Client: Which surface of the target does this minibinder cover? The target is a DUF2388 domain-containing protein from Gammaproteobacteria.

Target sequence: MRRFALAAALLMFSAATYAYEWPLGIPSDAKSQYFILEIGGKWPGRTVITKRTGADGTNYSKRFYDCLNGSMKYLGNGATLYDMARSKPDQDMAPVAPRSVADYVGREACKR

Starting binder: SIEELKKEIEELEKEIKKKKVEKEKEVDKKIEKSGNAGGAEGLIMMYDRELGKMYLKLKKKKEELKKLQ

Consultant: It covers a group of strands bearing the target's Arg52, Asn59, Arg63 and Tyr74, along with loops around Lys31, Asp56 and Pro98. The binder's second helix supplies most of the contacts. All structures and binding outcomes here are computed predictions, not measurements.

Client: In that helix, Glu41 forms salt bridges with target Arg52 and Arg63, and Leu56 rests on target Pro95. Does E41Y+L56Y make the binder stick better?

Consultant: No, predicted binding is worse than for the parent, meaning the best design so far. The mutant has no reliable pose. Losing the salt bridges may hurt, but either mutation could be responsible.

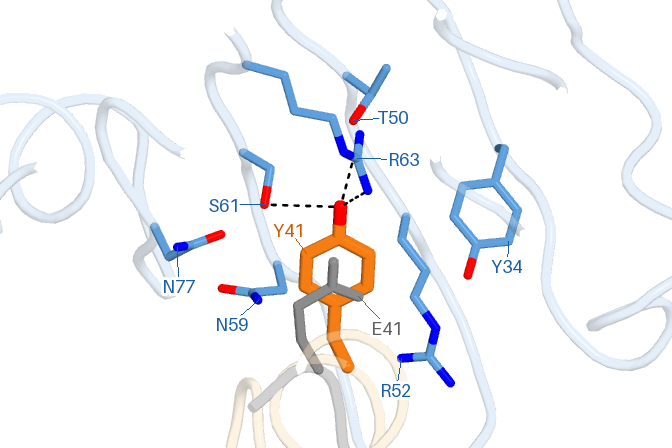
E41Y near target Arg52, Asn59 and Arg63, with the old side chain gray, the new one orange and target residues blue. Here and below, any dashes link polar atoms that lie close in one sampled model; the discussion ignores those that don't recur across predictions.

Client: The binder's Met45 lies against target Tyr74 and Asn77, and its Tyr55 against target Ala97 and Pro98. Is M45Y+Y55S neutral?

Consultant: No, it is predicted to be detrimental. Its placement is uncertain, so crowding by the new tyrosine and lost packing from the small serine are only possibilities.

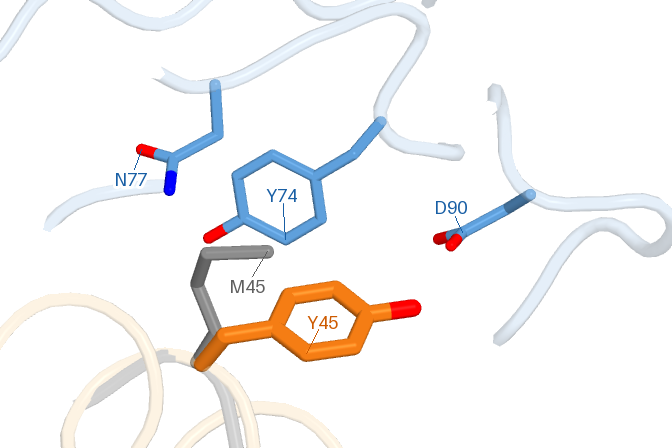
M45Y overlaid on the parent's pose, near target Tyr74, Asn77 and Asp90.

Client: N36K+Y55N changes that same Tyr55 and the binder's loop residue Asn36, which grazes target Asp56 and Gly57. Does it outperform the parent?

Consultant: No, they are predicted to perform alike. Lys36 brushes target Asp56, and Asn55 still meets target Pro98, so the aromatic ring seems dispensable in this setting.

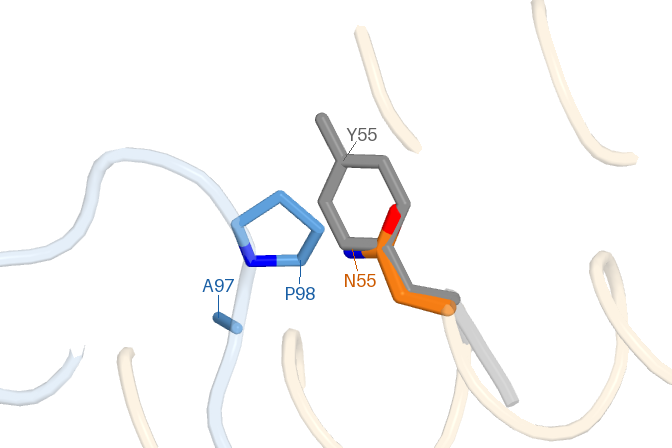
Y55N beside target Ala97 and Pro98.

Client: The binder's Ile44 just reaches target Arg52, while its Leu56 sits on target Pro95. How does I44N+L56H affect the favorability of binding?

Consultant: It is essentially unaffected in the prediction. His56 keeps the proline contact and Asn44 stays peripheral, suggesting both binder positions accept polar residues. The binder's Glu41 loses a hydrogen bond to target Ser61 at no evident net cost.

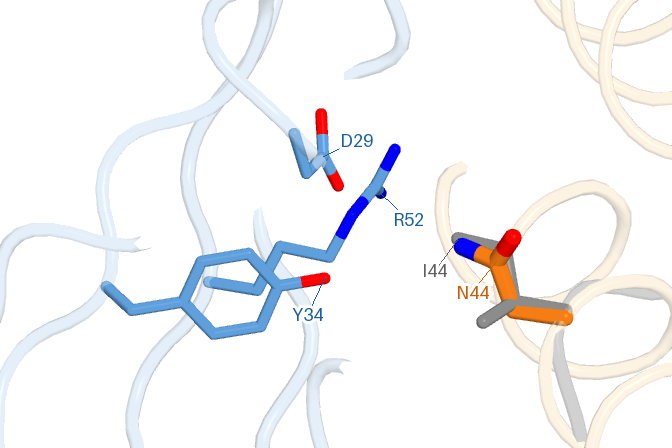
I44N near target Asp29, Tyr34 and Arg52.

Client: Gly35 in the binder's loop skims target Ala55, Asp56 and Gly57, and binder Leu51 skims target Ala97. Would G35L+L51W strengthen the grip?

Consultant: No, the modelled grip weakens, and no dependable pose emerges. One or both larger side chains may fit poorly.

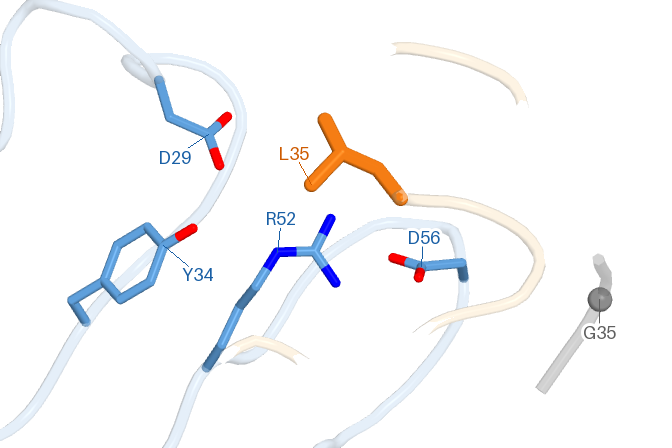
G35L overlaid on the parent's pose, near target Tyr34, Arg52 and Asp56.

Client: G35P+G38L replaces that loop glycine and the binder's Gly38, whose backbone hydrogen-bonds to the backbone of target Asp56. Does it stick better?

Consultant: Yes, predicted binding improves greatly, and this becomes the parent. Leu38 settles against target Asn77 and Gly78, while Pro35 only grazes target Asp56. The binder's Ala37 now nestles against target Asp56 and Gly57 and makes a backbone hydrogen bond to target Arg52, although its Glu41 loses the bond to target Ser61. Leucine probably buries surface that glycine cannot, and proline may stiffen the loop, but their contributions cannot be separated.

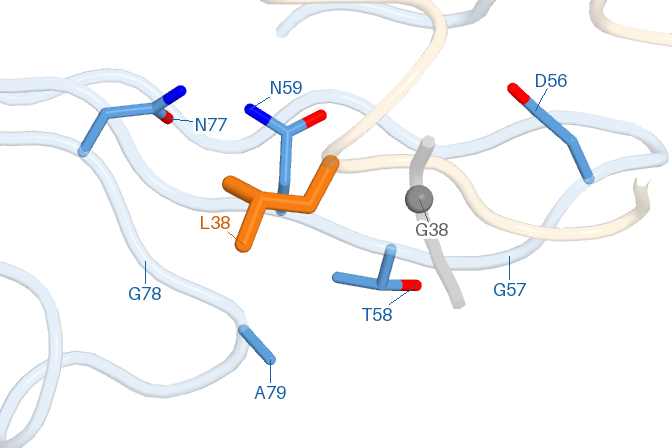
G38L among target Asp56, Asn59, Asn77 and Gly78.

Client: In this parent, Asn36 lightly touches target Asp56, and Arg49 leans on target Ala94. Is N36K+R49Y a neutral change?

Consultant: No, it is predicted to be very detrimental, with no trustworthy pose. The earlier tolerance of N36K casts suspicion on R49Y, though the binder's loop has since changed.

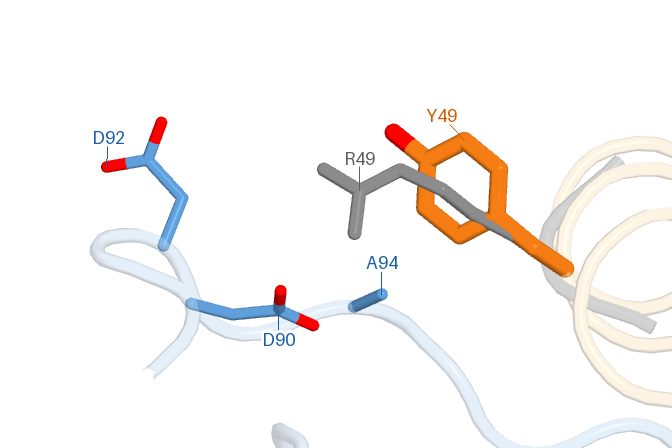
R49Y near target Asp90, Asp92 and Ala94.

Client: Does N36L+L38M outperform the parent? It alters the same Asn36 and the binder leucine lying against target Asn77 and Gly78.

Consultant: No, it is computed to underperform badly, and its contacts cannot be read reliably. The binder's loop may prefer a polar residue, or flexible methionine may fit less well than branched leucine.

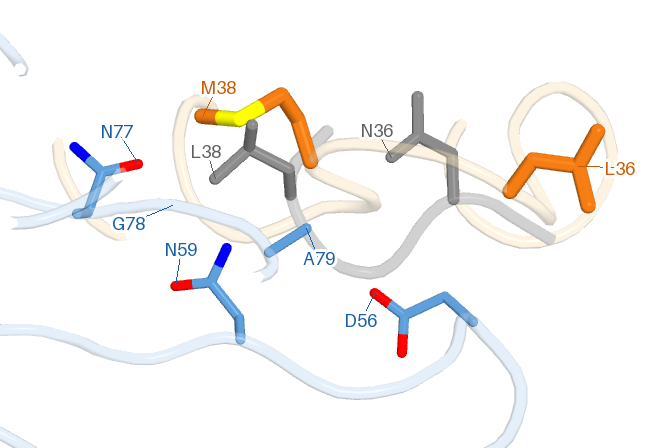
L38M and N36L near target Asp56, Asn77 and Gly78.

Client: The binder's Met45 contacts target Tyr74, and its Arg49 contacts target Ala94. What does M45R+R49P do to the favorability of binding?

Consultant: It falls steeply in the prediction, leaving the pose unresolved. Proline could distort the second helix, and arginine puts a charge where a nonpolar side chain packs in the parent.

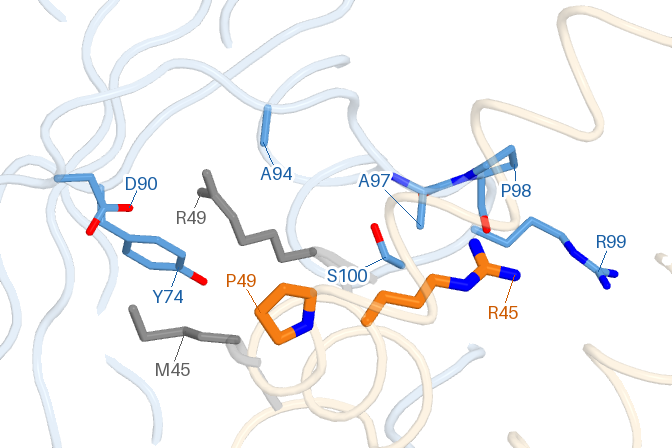
M45R and R49P overlaid on the parent's pose, near target Tyr74, Asp90 and Ala94.

Client: Lys20, in the binder's first helix, sits near target Arg99. Would K20E strengthen the grip?

Consultant: Yes, predicted binding strengthens, and K20E joins the parent. Glu20 forms a salt bridge with target Arg99, and the binder's Tyr55 gains a hydrogen bond to the same arginine. Turning repulsion between positive charges into attraction is the likely reason.

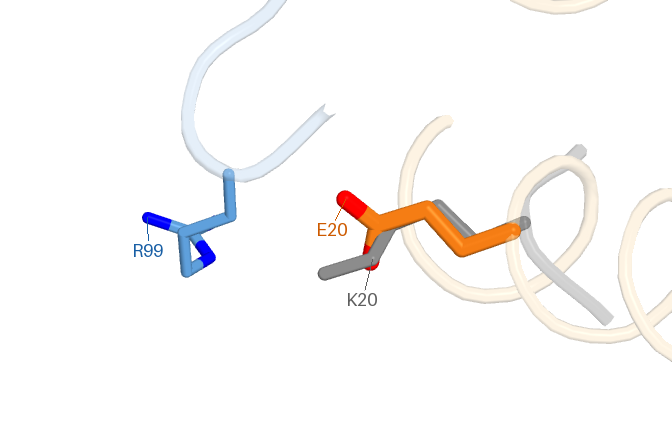
K20E beside target Arg99.

Client: The binder's Ala37 fits against the target from Asp56 to Asn59. Its Glu41 touches target Asn59, pairs with Arg63 and hydrogen-bonds to Tyr74. Does A37G+E41G improve sticking?

Consultant: No, expected binding is much worse. Both glycines make only glancing contact, and new contacts elsewhere do not compensate. Removing the side chains probably costs packing and may loosen the helix.

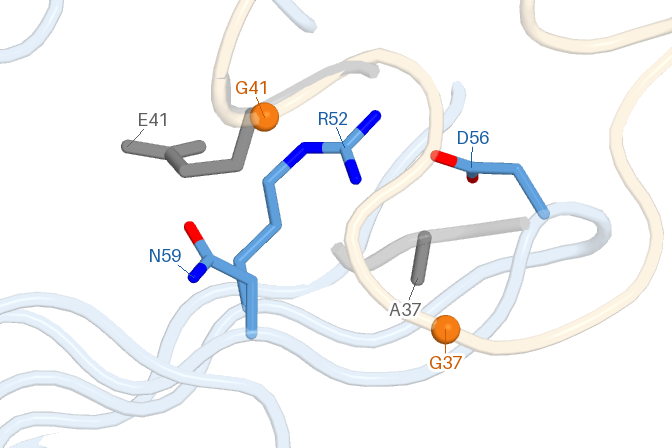
A37G and E41G near target Arg52, Asp56 and Asn59, with the parent overlaid on the mutant's pose.

Client: P35S+E41M changes that glutamate and the binder proline grazing target Asp56. Is it neutral?

Consultant: No, it is predicted to be beneficial and becomes the parent. Ser35 remains marginal, Met41 lies against target Asn59, and the binder's Asp48 gains contact with target Ser100. The salt bridge to target Arg63 thus appears dispensable. Methionine may fill the space without the cost of burying a charge, though serine could also contribute.

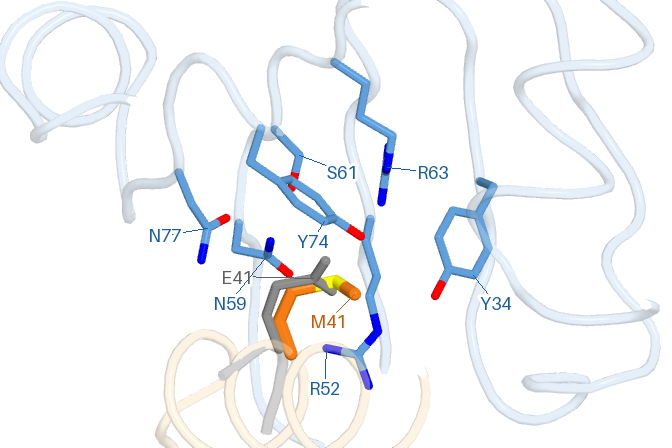
E41M among target Arg52, Asn59, Arg63 and Tyr74.

Client: With binder Met41 resting on target Asn59, does M41Y outperform the parent?

Consultant: No, it underperforms by a wide predicted margin. Tyr41 meets target Arg52 and Asn59 and hydrogen-bonds to target Ser61 and Arg63. However, binder Ala37 loses target Asn59, and binder Leu38 loses target Ala79. The rigid ring may displace its neighbors, outweighing its own new bonds.

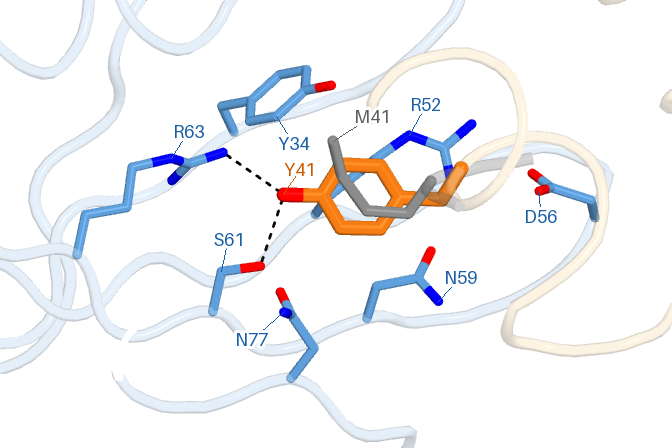
M41Y among target Arg52, Asn59, Ser61 and Arg63.

Client: A37L+M41G replaces that methionine and the binder's Ala37, whose backbone bonds to target Arg52 and Asp56. How does the favorability of binding respond?

Consultant: It is computed to drop sharply. Leu37 loses those bonds and lies against target Ala79, Gly41 hardly reaches the target, and binder Leu38 leaves target Asn59 and Asn77. Leucine may be too large for alanine's niche, but the missing methionine could matter too.

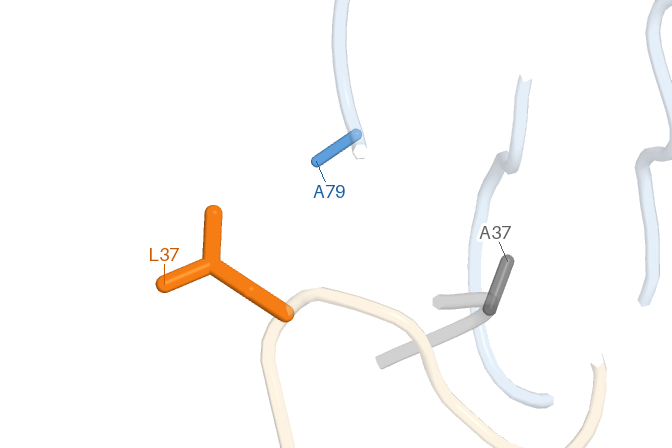
A37L near target Ala79, with the parent overlaid on the mutant's pose.

Client: The binder's Asp28 forms a salt bridge with target Lys31, and its Tyr55 engages target Pro98 and Arg99. Would D28R+Y55Q tighten the grip?

Consultant: No, the predicted grip is far weaker, without a settled pose. Arginine could repel the target's lysine, while glutamine lacks the ring that covers its proline.

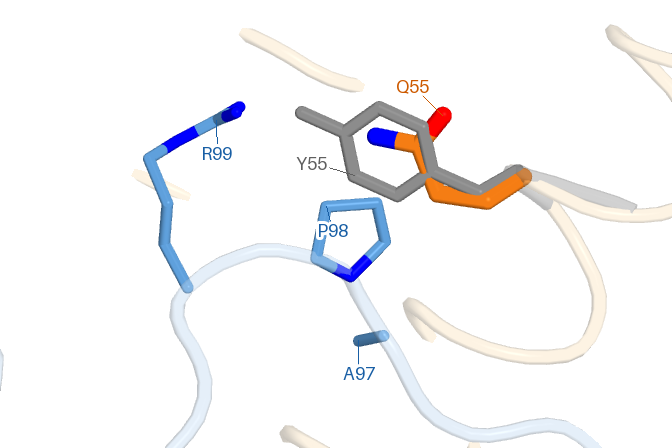
Y55Q overlaid on the parent's pose, near target Pro98 and Arg99.

Client: The binder's Arg49 now pairs with target Asp90. Does R49D+Y55A, which also changes that tyrosine, make it stick better?

Consultant: No, modelled binding is much worse and the placement is unclear. Aspartate may repel target Asp90, and alanine cannot supply tyrosine's side-chain hydrogen bond.

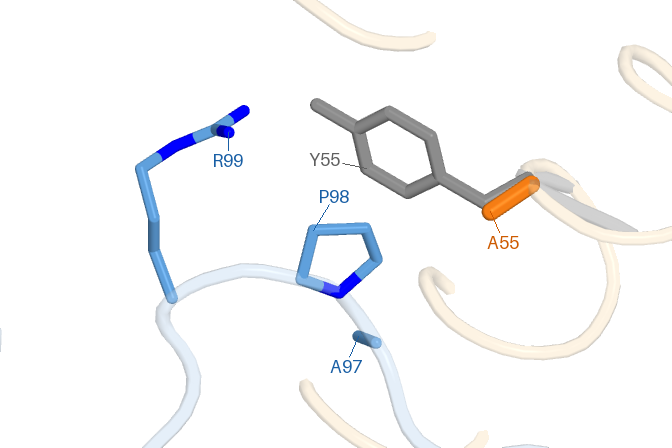
Y55A overlaid on the parent's pose, near target Pro98 and Arg99.

Client: Is Y55N alone neutral, given that binder Tyr55 rests on target Pro98 and hydrogen-bonds to target Arg99?

Consultant: No, it is predicted to be highly detrimental, with no reliable pose to inspect. The same mutation is tolerated alongside N36K in the starting design. Tyrosine may matter more once it bonds to target Arg99, so tolerance in one parent need not transfer to another.

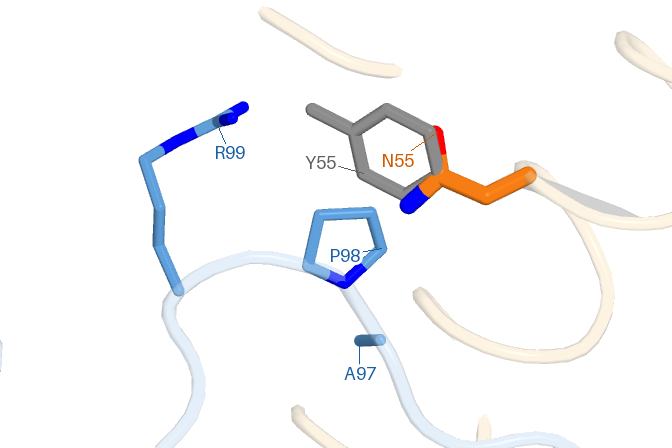
Y55N overlaid on the parent's pose, near target Ala97, Pro98 and Arg99.

Client: Which design is best overall?

Consultant: It carries K20E+G35S+G38L+E41M and is predicted to bind far better than the start, with a confidently modelled interface.

Final binder: SIEELKKEIEELEKEIKKKEVEKEKEVDKKIEKSSNALGAMGLIMMYDRELGKMYLKLKKKKEELKKLQ

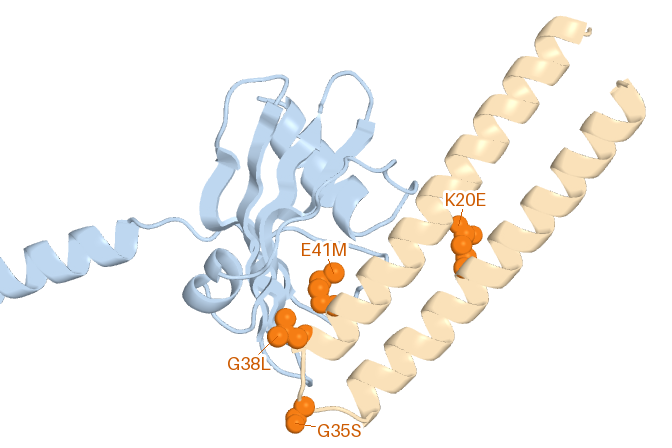
The whole final complex, with the target pale blue, the binder pale orange and side chains differing from the start as orange spheres.

Client: What does this target want from a binder?

Consultant: The predictions favor a close fit at the start of the second helix. The binder's Asn36 and small Ala37 bond to the backbone of target Asp56, and its Leu38 covers target Asn59 and Asn77 through Ala79. Flexible, nonpolar methionines at binder positions 41 and 45 suit target Asn59 and Tyr74.

Around that center, they favor complementary charges: binder Glu20, Asp28 and Arg49 opposite target Arg99, Lys31 and Asp90, respectively. They also favor binder Tyr55, which offers both a ring for target Pro98 and a hydrogen bond for target Arg99.

The clearest things to avoid in the binder are lysine at 20, tyrosine at 41 and, in the final setting, asparagine at 55. Paired mutations argue less directly against resizing Ala37, reversing the outer charges, or adding glycine or proline to the second helix.